Side-chain changes at the interface between an antibody Fv and a halobacterial HicA toxin

The starting design was an antibody Fv that sat with loops from both chains against a helix, nearby strands and loops of HicA, the toxin of a toxin-antitoxin system from Halobacteria. All structures and effects on binding described here came from a structure prediction model, and none was measured in a laboratory.

Target sequence: MPEPLRAKSGELTVDEILAAVREGRRVLVEAEMMGSVHEVSLRHDGTTFYCDTPTTLHKHEDEEGMRNCILKMGYARDEE

Starting design: VH: DVQLQESGPGLVKPSQSLSLTCSVTGYSITSRVLWNWIRQFPGNKLEWMGYITASGRTVYNPSLKNRVSITRDTSKNQFFLKLNSVTAEDTARYYCTRLIAFEIYWGQGTLVTVSA VL: DIVMTQSQKFMSTSVGDRVSITCKASQNDIEMVAWYQQKPGQSPKLLIYSATNRITGVPDRFTGSGSGTDFTLTINNMKSEDLADYFCQQLHQIPDTFGAGTKLELK

Backbone model:
Amino acid sequence: MPEPLRAKSGELTVDEILAAVREGRRVLVEAEMMGSVHEVSLRHDGTTFYCDTPTTLHKHEDEEGMRNCILKMGYARDEE
Amino acid sequence: DVQLQESGPGLVKPSQSLSLTCSVTGYSITSRVLWNWIRQFPGNKLEWMGYITASGRTVYNPSLKNRVSITRDTSKNQFFLKLNSVTAEDTARYYCTRLIAFEIYWGQGTLVTVSA
Amino acid sequence: DIVMTQSQKFMSTSVGDRVSITCKASQNDIEMVAWYQQKPGQSPKLLIYSATNRITGVPDRFTGSGSGTDFTLTINNMKSEDLADYFCQQLHQIPDTFGAGTKLELK
């Protein structure tokens, strides 16, 4: 199994995260939210994209939805 | 404190373009957040129009059918809305907003009336 | 597009009441739901994010609940300053969409 890709928020671009999860690799993002640091697991099981937070599992049926989640949560660096 | 302030003409004639400025103070528009335009019609219905990212990438509501563009000037810490080919149905109060981790900061809004 | 339905456009209430405002999504599994308060002449004010999380400074009489398709904003011990329009919004899928709003009025 591939080793998870670990990053802090903003270390990876949205496209880098999506590429890794499409290949079946977990991406673990250290995210700061409301003054607390959390680890979020981003993954794809071949059908569904998941943003697995300590409190809530977000599911997206397509890559556009996952991209929207990644950007709105602030997990990724947005590059041109 | 962060402030967002909308400005622009309050009256626009049909078929012309609507252009608005959001001036941001207390926070850099190049920070990793989303900068949106949202409008509110008479009768209170709200519509998300689109956003521009810290890097300048844009995403628009498909309902606006390429009439909308959002741009920015990082040297002035401002971002802009342009809406082409307006009609009376575009009469609304226009807000700029900042979205980060589900927290949304709203400007005060500016009324734009489209009338002959 | 995800449709957010607030079935009651108006609700009559009294000071001290418990008031529940509902919002139903046309799609399941949307946890990215926000609630806003808007008073006449003001911009919307965010009260609740992610369906249940109260923004700092919002009184604890405001409670968000629900999951999946059914979301509720509850005001316990309603006060006169709570008379306003209330909107739900989903941020799960582009385009972001809002409910049509619910206006609280005095009986």

Binder residues are marked VH or VL and numbered sequentially along each chain; unmarked residues belong to the target. In the starting complex, VH Leu34, VH Leu99, VH Ala101, VL Leu91 and VL Asp96 surrounded Lys72 of the target helix. To one side, VH Thr53 and VH Ser55 hydrogen-bonded to Asp78, while VL loops lay over Thr56, His58 and His60. Each design was made from, and compared with, the best so far, called the template.

The first design combined VH Phe102→Tyr with VL Ile94→Leu. The phenylalanine had rested against His58 and Met73, and the isoleucine against Asn68. Predicted binding improved, and both changes entered the template. The tyrosine lay against Met33, a plausible partner for an aromatic ring, while the leucine only grazed Asn68 and Lys72. This design alone could not separate their contributions.

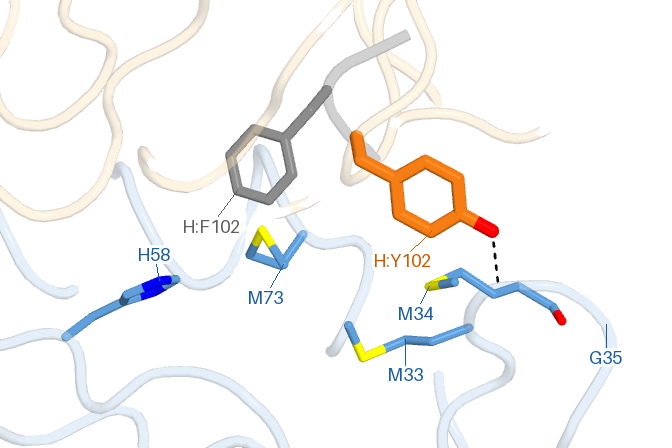
VH Phe102→Tyr, with the old side chain in gray, the new one in orange, and target Met33, Met34, Gly35, His58 and Met73 in blue. In every panel, a dashed line is a polar contact in that particular model; some don't hold up in repeat predictions, and the text doesn't count them.

VL Leu91→Asp replaced a residue that touched Lys72 and hydrogen-bonded through its backbone to Asn68 and Lys72. Predicted affinity fell, and the template was retained. The aspartate formed a salt bridge with Lys72, but this apparently did not make up for losing the packing and both backbone bonds.

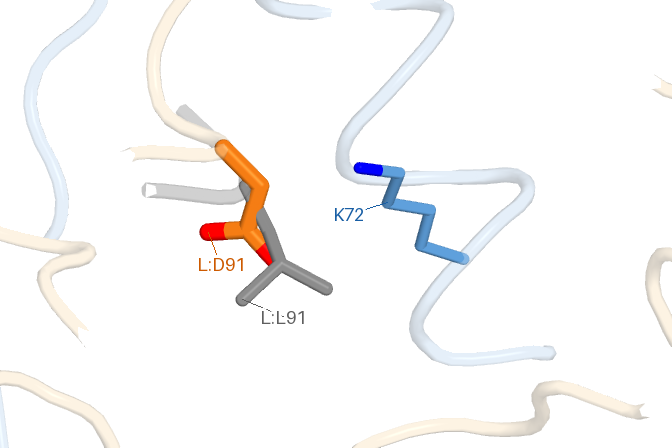
VL Leu91→Asp beside target Lys72.

VH Leu34→Phe altered another residue lying against Lys72. By the model, this design was far less likely to bind, and it was set aside. The ring reached both Leu71 and Lys72, but several contacts disappeared, including the backbone bond from VL Leu91 to Lys72. Its bulk may have disturbed the fit around the helix.

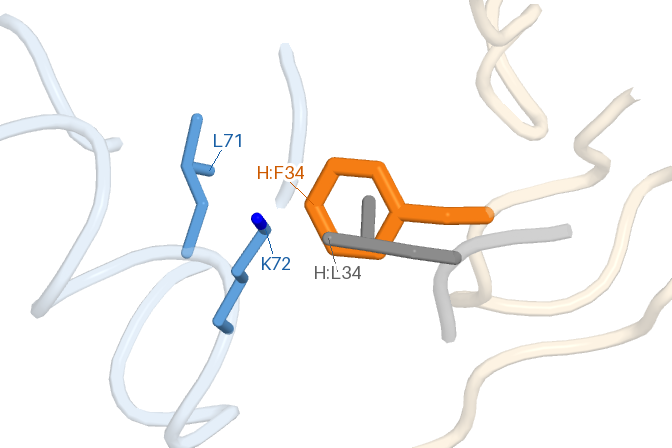
VH Leu34→Phe beside target Leu71 and Lys72.

The next design paired VH Leu34→Phe, beside Lys72, with VH Ser55→Glu, where the serine had hydrogen-bonded to the side chain and backbone of Asp78. Predicted binding was greatly reduced, and neither change was kept. The model could not place the Fv reliably. A carboxylate near Asp78 might be repelled, but the phenylalanine alone had already caused a large loss.

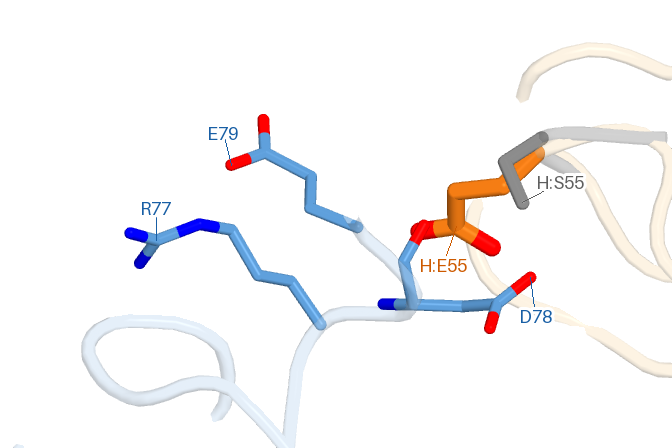
VH Ser55→Glu, overlaid on the template's pose, with target Arg77, Asp78 and Glu79.

VL Glu31→Thr shortened a side chain that leaned on Thr56. Predicted affinity rose, and this design became the template. The threonine kept that contact and added a hydrogen bond to His58. Nearby, VL Asn53 met Thr55 and VL His92 bonded to the Lys59 backbone, although some contacts with Asp78 were lost. A short, neutral hydroxyl side chain probably let VL settle closer to the strand.

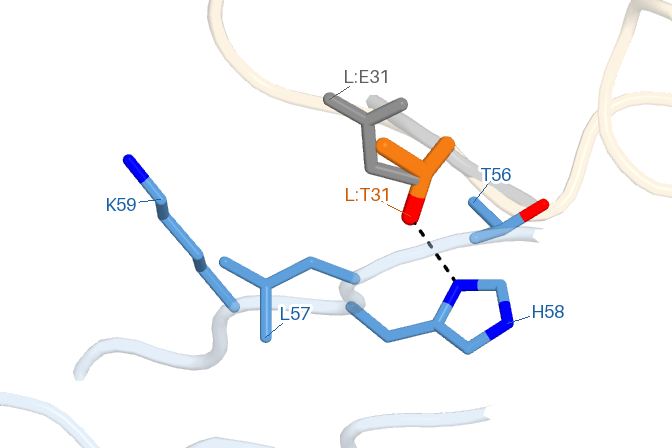
VL Glu31→Thr with target Thr56, Leu57, His58 and Lys59.

VH Ala54→Tyr and VH Glu103→Asp changed residues in marginal contact with Asp78 and Met34, respectively. Predicted binding was essentially unchanged, so the template stood. The tyrosine lay along Arg77 and Asp78 and bonded to the Asp78 backbone, while the new aspartate still scarcely reached Met34. VH Arg57 gained a salt bridge to Asp78 as VH Ser55 lost a backbone bond to it, suggesting a trade among contacts.

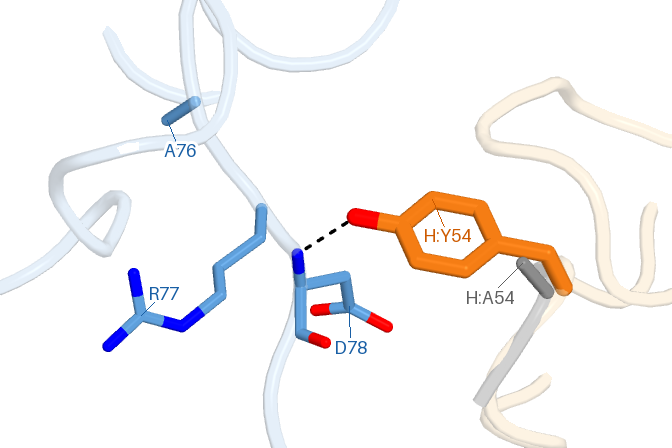
VH Ala54→Tyr with target Ala76, Arg77 and Asp78.

VL Leu94→Ile restored the starting residue where leucine had brushed Asn68 and Lys72. Predicted affinity held about level, and leucine stayed. Isoleucine regained its packing against Asn68 to no evident benefit, which suggested that the first design's gain had come mainly from VH Tyr102.

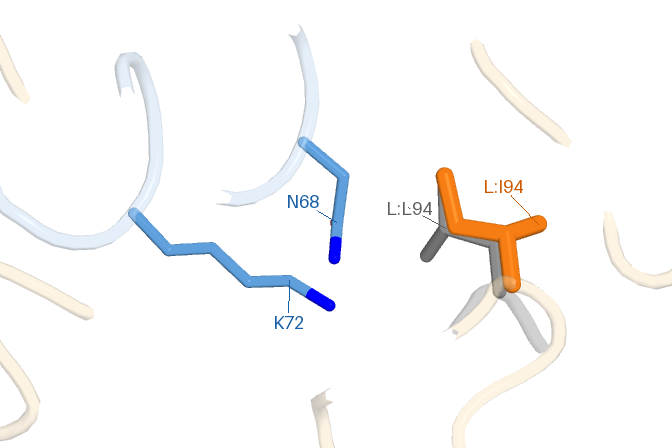
VL Leu94→Ile with target Asn68 and Lys72.

VL Asp96→Arg reversed the charge of the residue salt-bridged to Lys72. Predicted affinity fell sharply, and the change was discarded. No dependable pose emerged, but arginine would be expected both to remove the lysine's counter-charge and to crowd it with another positive group.

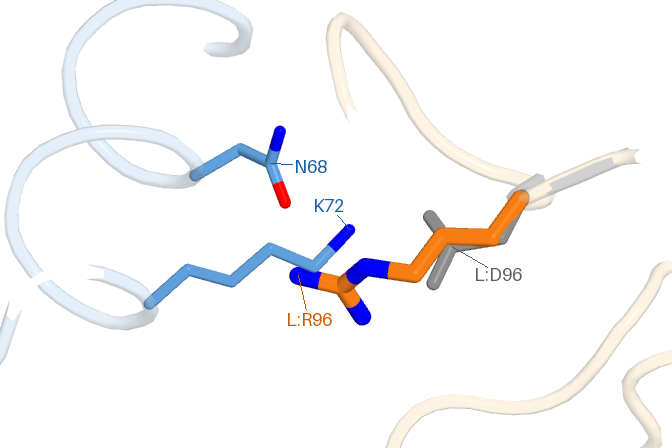
VL Asp96→Arg, overlaid on the template's pose, with target Asn68 and Lys72.

VL His92→Phe came together with VL Leu94→Gly. The histidine had touched His60 and bonded to the Lys59 backbone and, through its own backbone, to Asn68; the leucine had only skirted the helix. Predicted binding was reduced, and both changes were dropped. Phenylalanine preserved the His60 and Asn68 contacts but lost the Lys59 bond, while glycine made no consistent contact. The missing polar group or a more flexible loop could have been responsible.

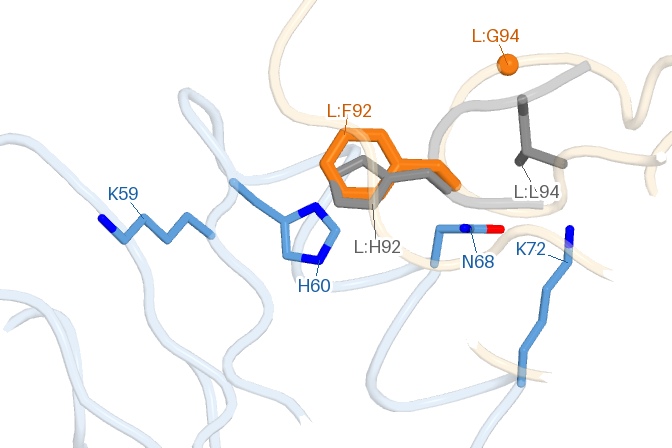
VL His92→Phe and VL Leu94→Gly with target Lys59, His60, Asn68 and Lys72.

VH Thr53→His was combined with VL Asp29→Gln. The threonine had packed against and hydrogen-bonded to Asp78, whereas the aspartate hardly met Lys59. The model found this design less likely to bind, and it was not adopted. Histidine lay against Leu71 instead, and VH Ser55 also lost its bonds to Asp78. Because the glutamine remained peripheral, the VH change seemed the likelier cause, though it was not tested alone.

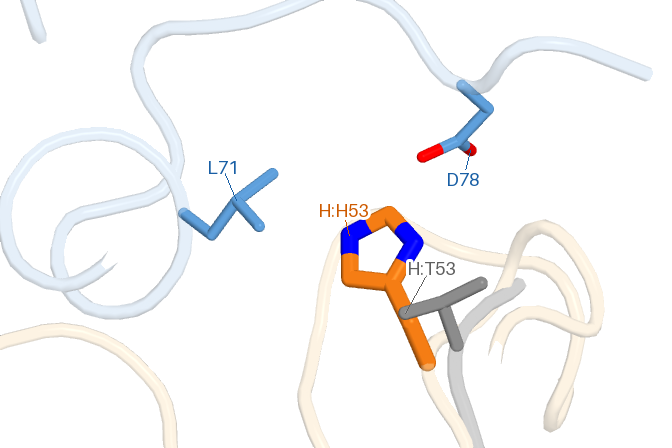
VH Thr53→His with target Leu71 and Asp78.

VL Leu91→Asp was then made in the template carrying VL Thr31, where the leucine still touched Lys72 and made backbone bonds to Asn68 and Lys72. Predicted binding was about the same, and leucine was retained. This time the aspartate formed its salt bridge while preserving the packing and the Asn68 bond, perhaps explaining why it was better tolerated.

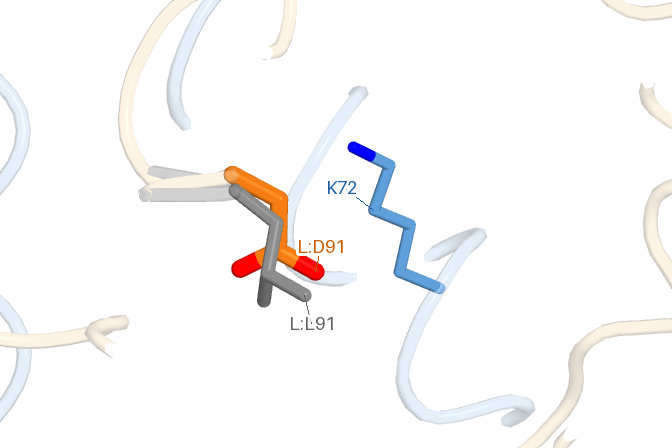
VL Leu91→Asp next to target Lys72.

VH Leu34→Ile exchanged the leucine against Lys72 for its isomer. Predicted affinity hardly moved, leaving the template in place. Like phenylalanine, isoleucine touched both Leu71 and Lys72, so the earlier loss probably reflected the ring's size or shape and not contact with Leu71 itself.

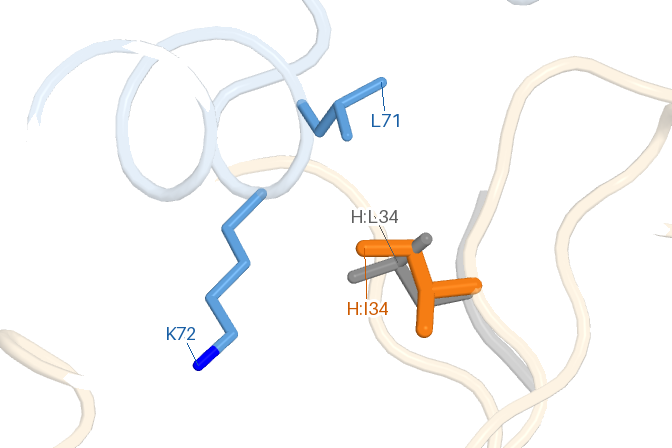
VH Leu34→Ile with target Leu71 and Lys72.

VL Tyr49→Thr replaced a framework ring that rested on Met34. By the model, the design was about as likely to bind as the template, which was kept. Threonine had no stable contact with the target, while VL Asn53 gained a hydrogen bond to Thr55. The ring's contact thus appeared dispensable or readily compensated.

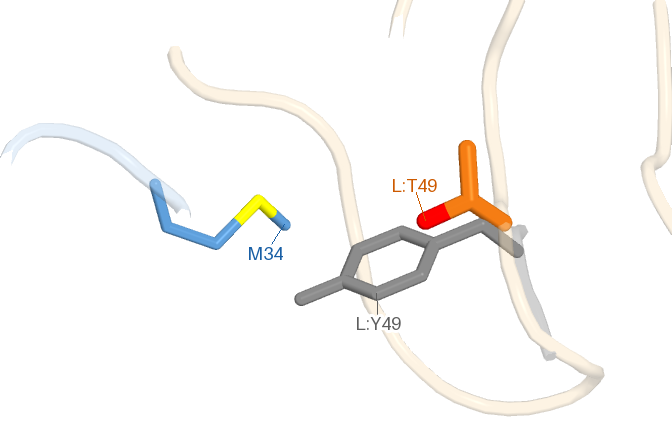
VL Tyr49→Thr with target Met34.

VH Arg57→Lys was paired with VL Met32→Asp. The arginine had sat near the like-charged Arg67, and the methionine among His58, Cys69, Lys72 and Met73. Predicted affinity fell, and the pair was not carried forward. The new lysine reached Glu79 and Glu80, while the aspartate kept His58 and formed a salt bridge with Lys72. However, its contacts with Cys69 and Met73 were gone, as were two VL backbone bonds to Asn68. A charge may suit this partly nonpolar site poorly, although neither change was isolated.

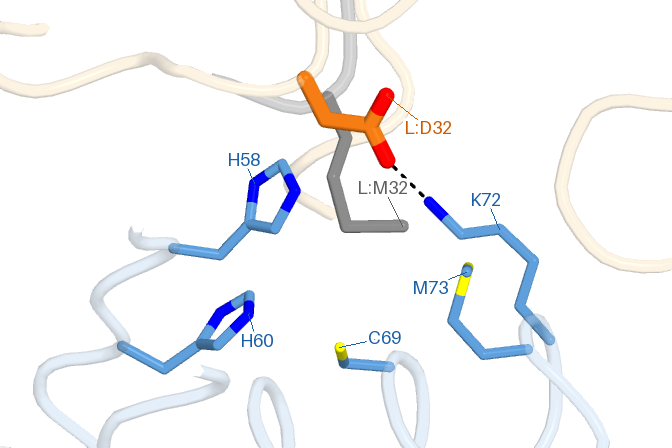
VL Met32→Asp with target His58, His60, Cys69, Lys72 and Met73.

VL Asp96→Ser put a small, neutral residue in place of the salt-bridge partner of Lys72. Predicted binding was greatly reduced, and aspartate stayed. Again the model settled on no reliable arrangement. Since serine adds neither bulk nor positive charge, loss of the carboxylate was the simplest explanation for both results at this position.

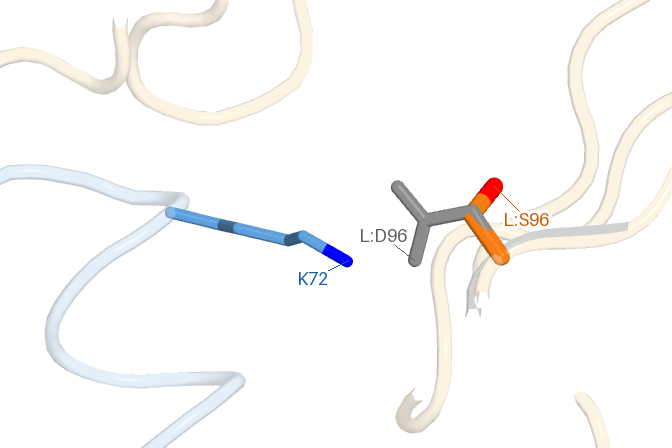
VL Asp96→Ser, overlaid on the template's pose, with target Lys72.

VL Ile55→Met, at a residue just within reach of Met34, accompanied VL Leu91→Asp, at the contact with Asn68 and Lys72. Predicted binding was effectively unchanged, and neither was adopted. The methionine packed against Met34, while the aspartate kept the Asn68 bond and touched Lys72 without a salt bridge. Closer contact with Met34 again seemed to matter little.

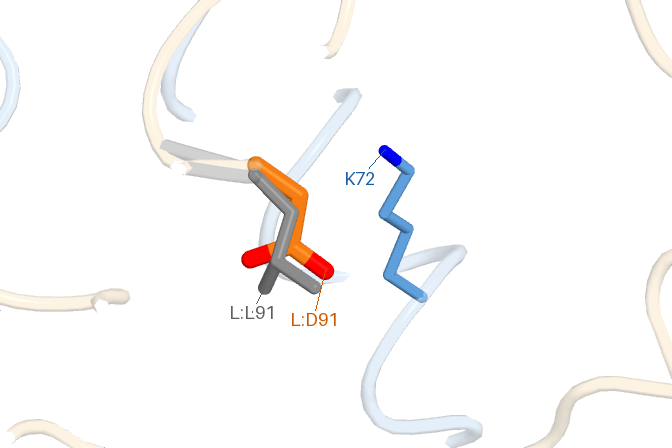
VL Leu91→Asp shown with target Lys72.

The best design overall carried VH Phe102→Tyr, VL Glu31→Thr and VL Ile94→Leu. By the model, it was far more likely to bind than the starting design, and its interface was predicted with confidence.

Final design: VH: DVQLQESGPGLVKPSQSLSLTCSVTGYSITSRVLWNWIRQFPGNKLEWMGYITASGRTVYNPSLKNRVSITRDTSKNQFFLKLNSVTAEDTARYYCTRLIAYEIYWGQGTLVTVSA VL: DIVMTQSQKFMSTSVGDRVSITCKASQNDITMVAWYQQKPGQSPKLLIYSATNRITGVPDRFTGSGSGTDFTLTINNMKSEDLADYFCQQLHQLPDTFGAGTKLELK

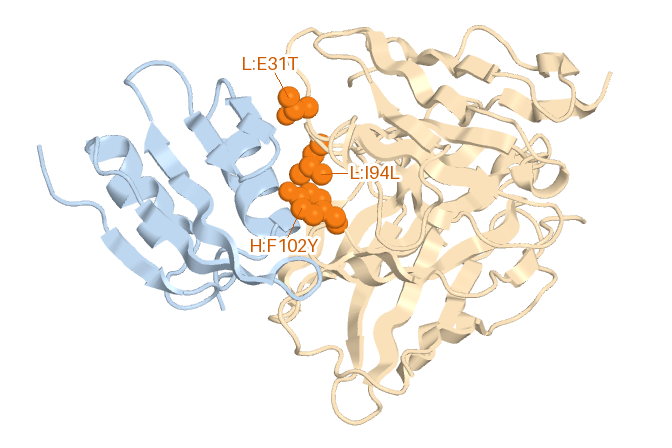
The whole final complex, with the target in pale blue, the binder in pale orange and the side chains that differ from the start as orange spheres.

Taken together, the predictions favored a binder that enclosed Lys72, with a carboxylate at VL 96, a leucine-sized aliphatic side chain at VH 34, and backbone bonds to the helix from VL 91, VL 92 and VH 101. They preferred threonine at VL 31, bonding to His58, and probably tyrosine at VH 102, against Met33 and Met73. Paired changes pointed more tentatively to methionine at VL 32, histidine at VL 92, and small hydroxyl side chains at VH 53 and VH 55 facing Asp78. Extra acids near Lys72 and more packing on Met34 brought no predicted gain, and the changes most clearly disfavored were placing a bulky ring at VH 34 and removing the acid at VL 96.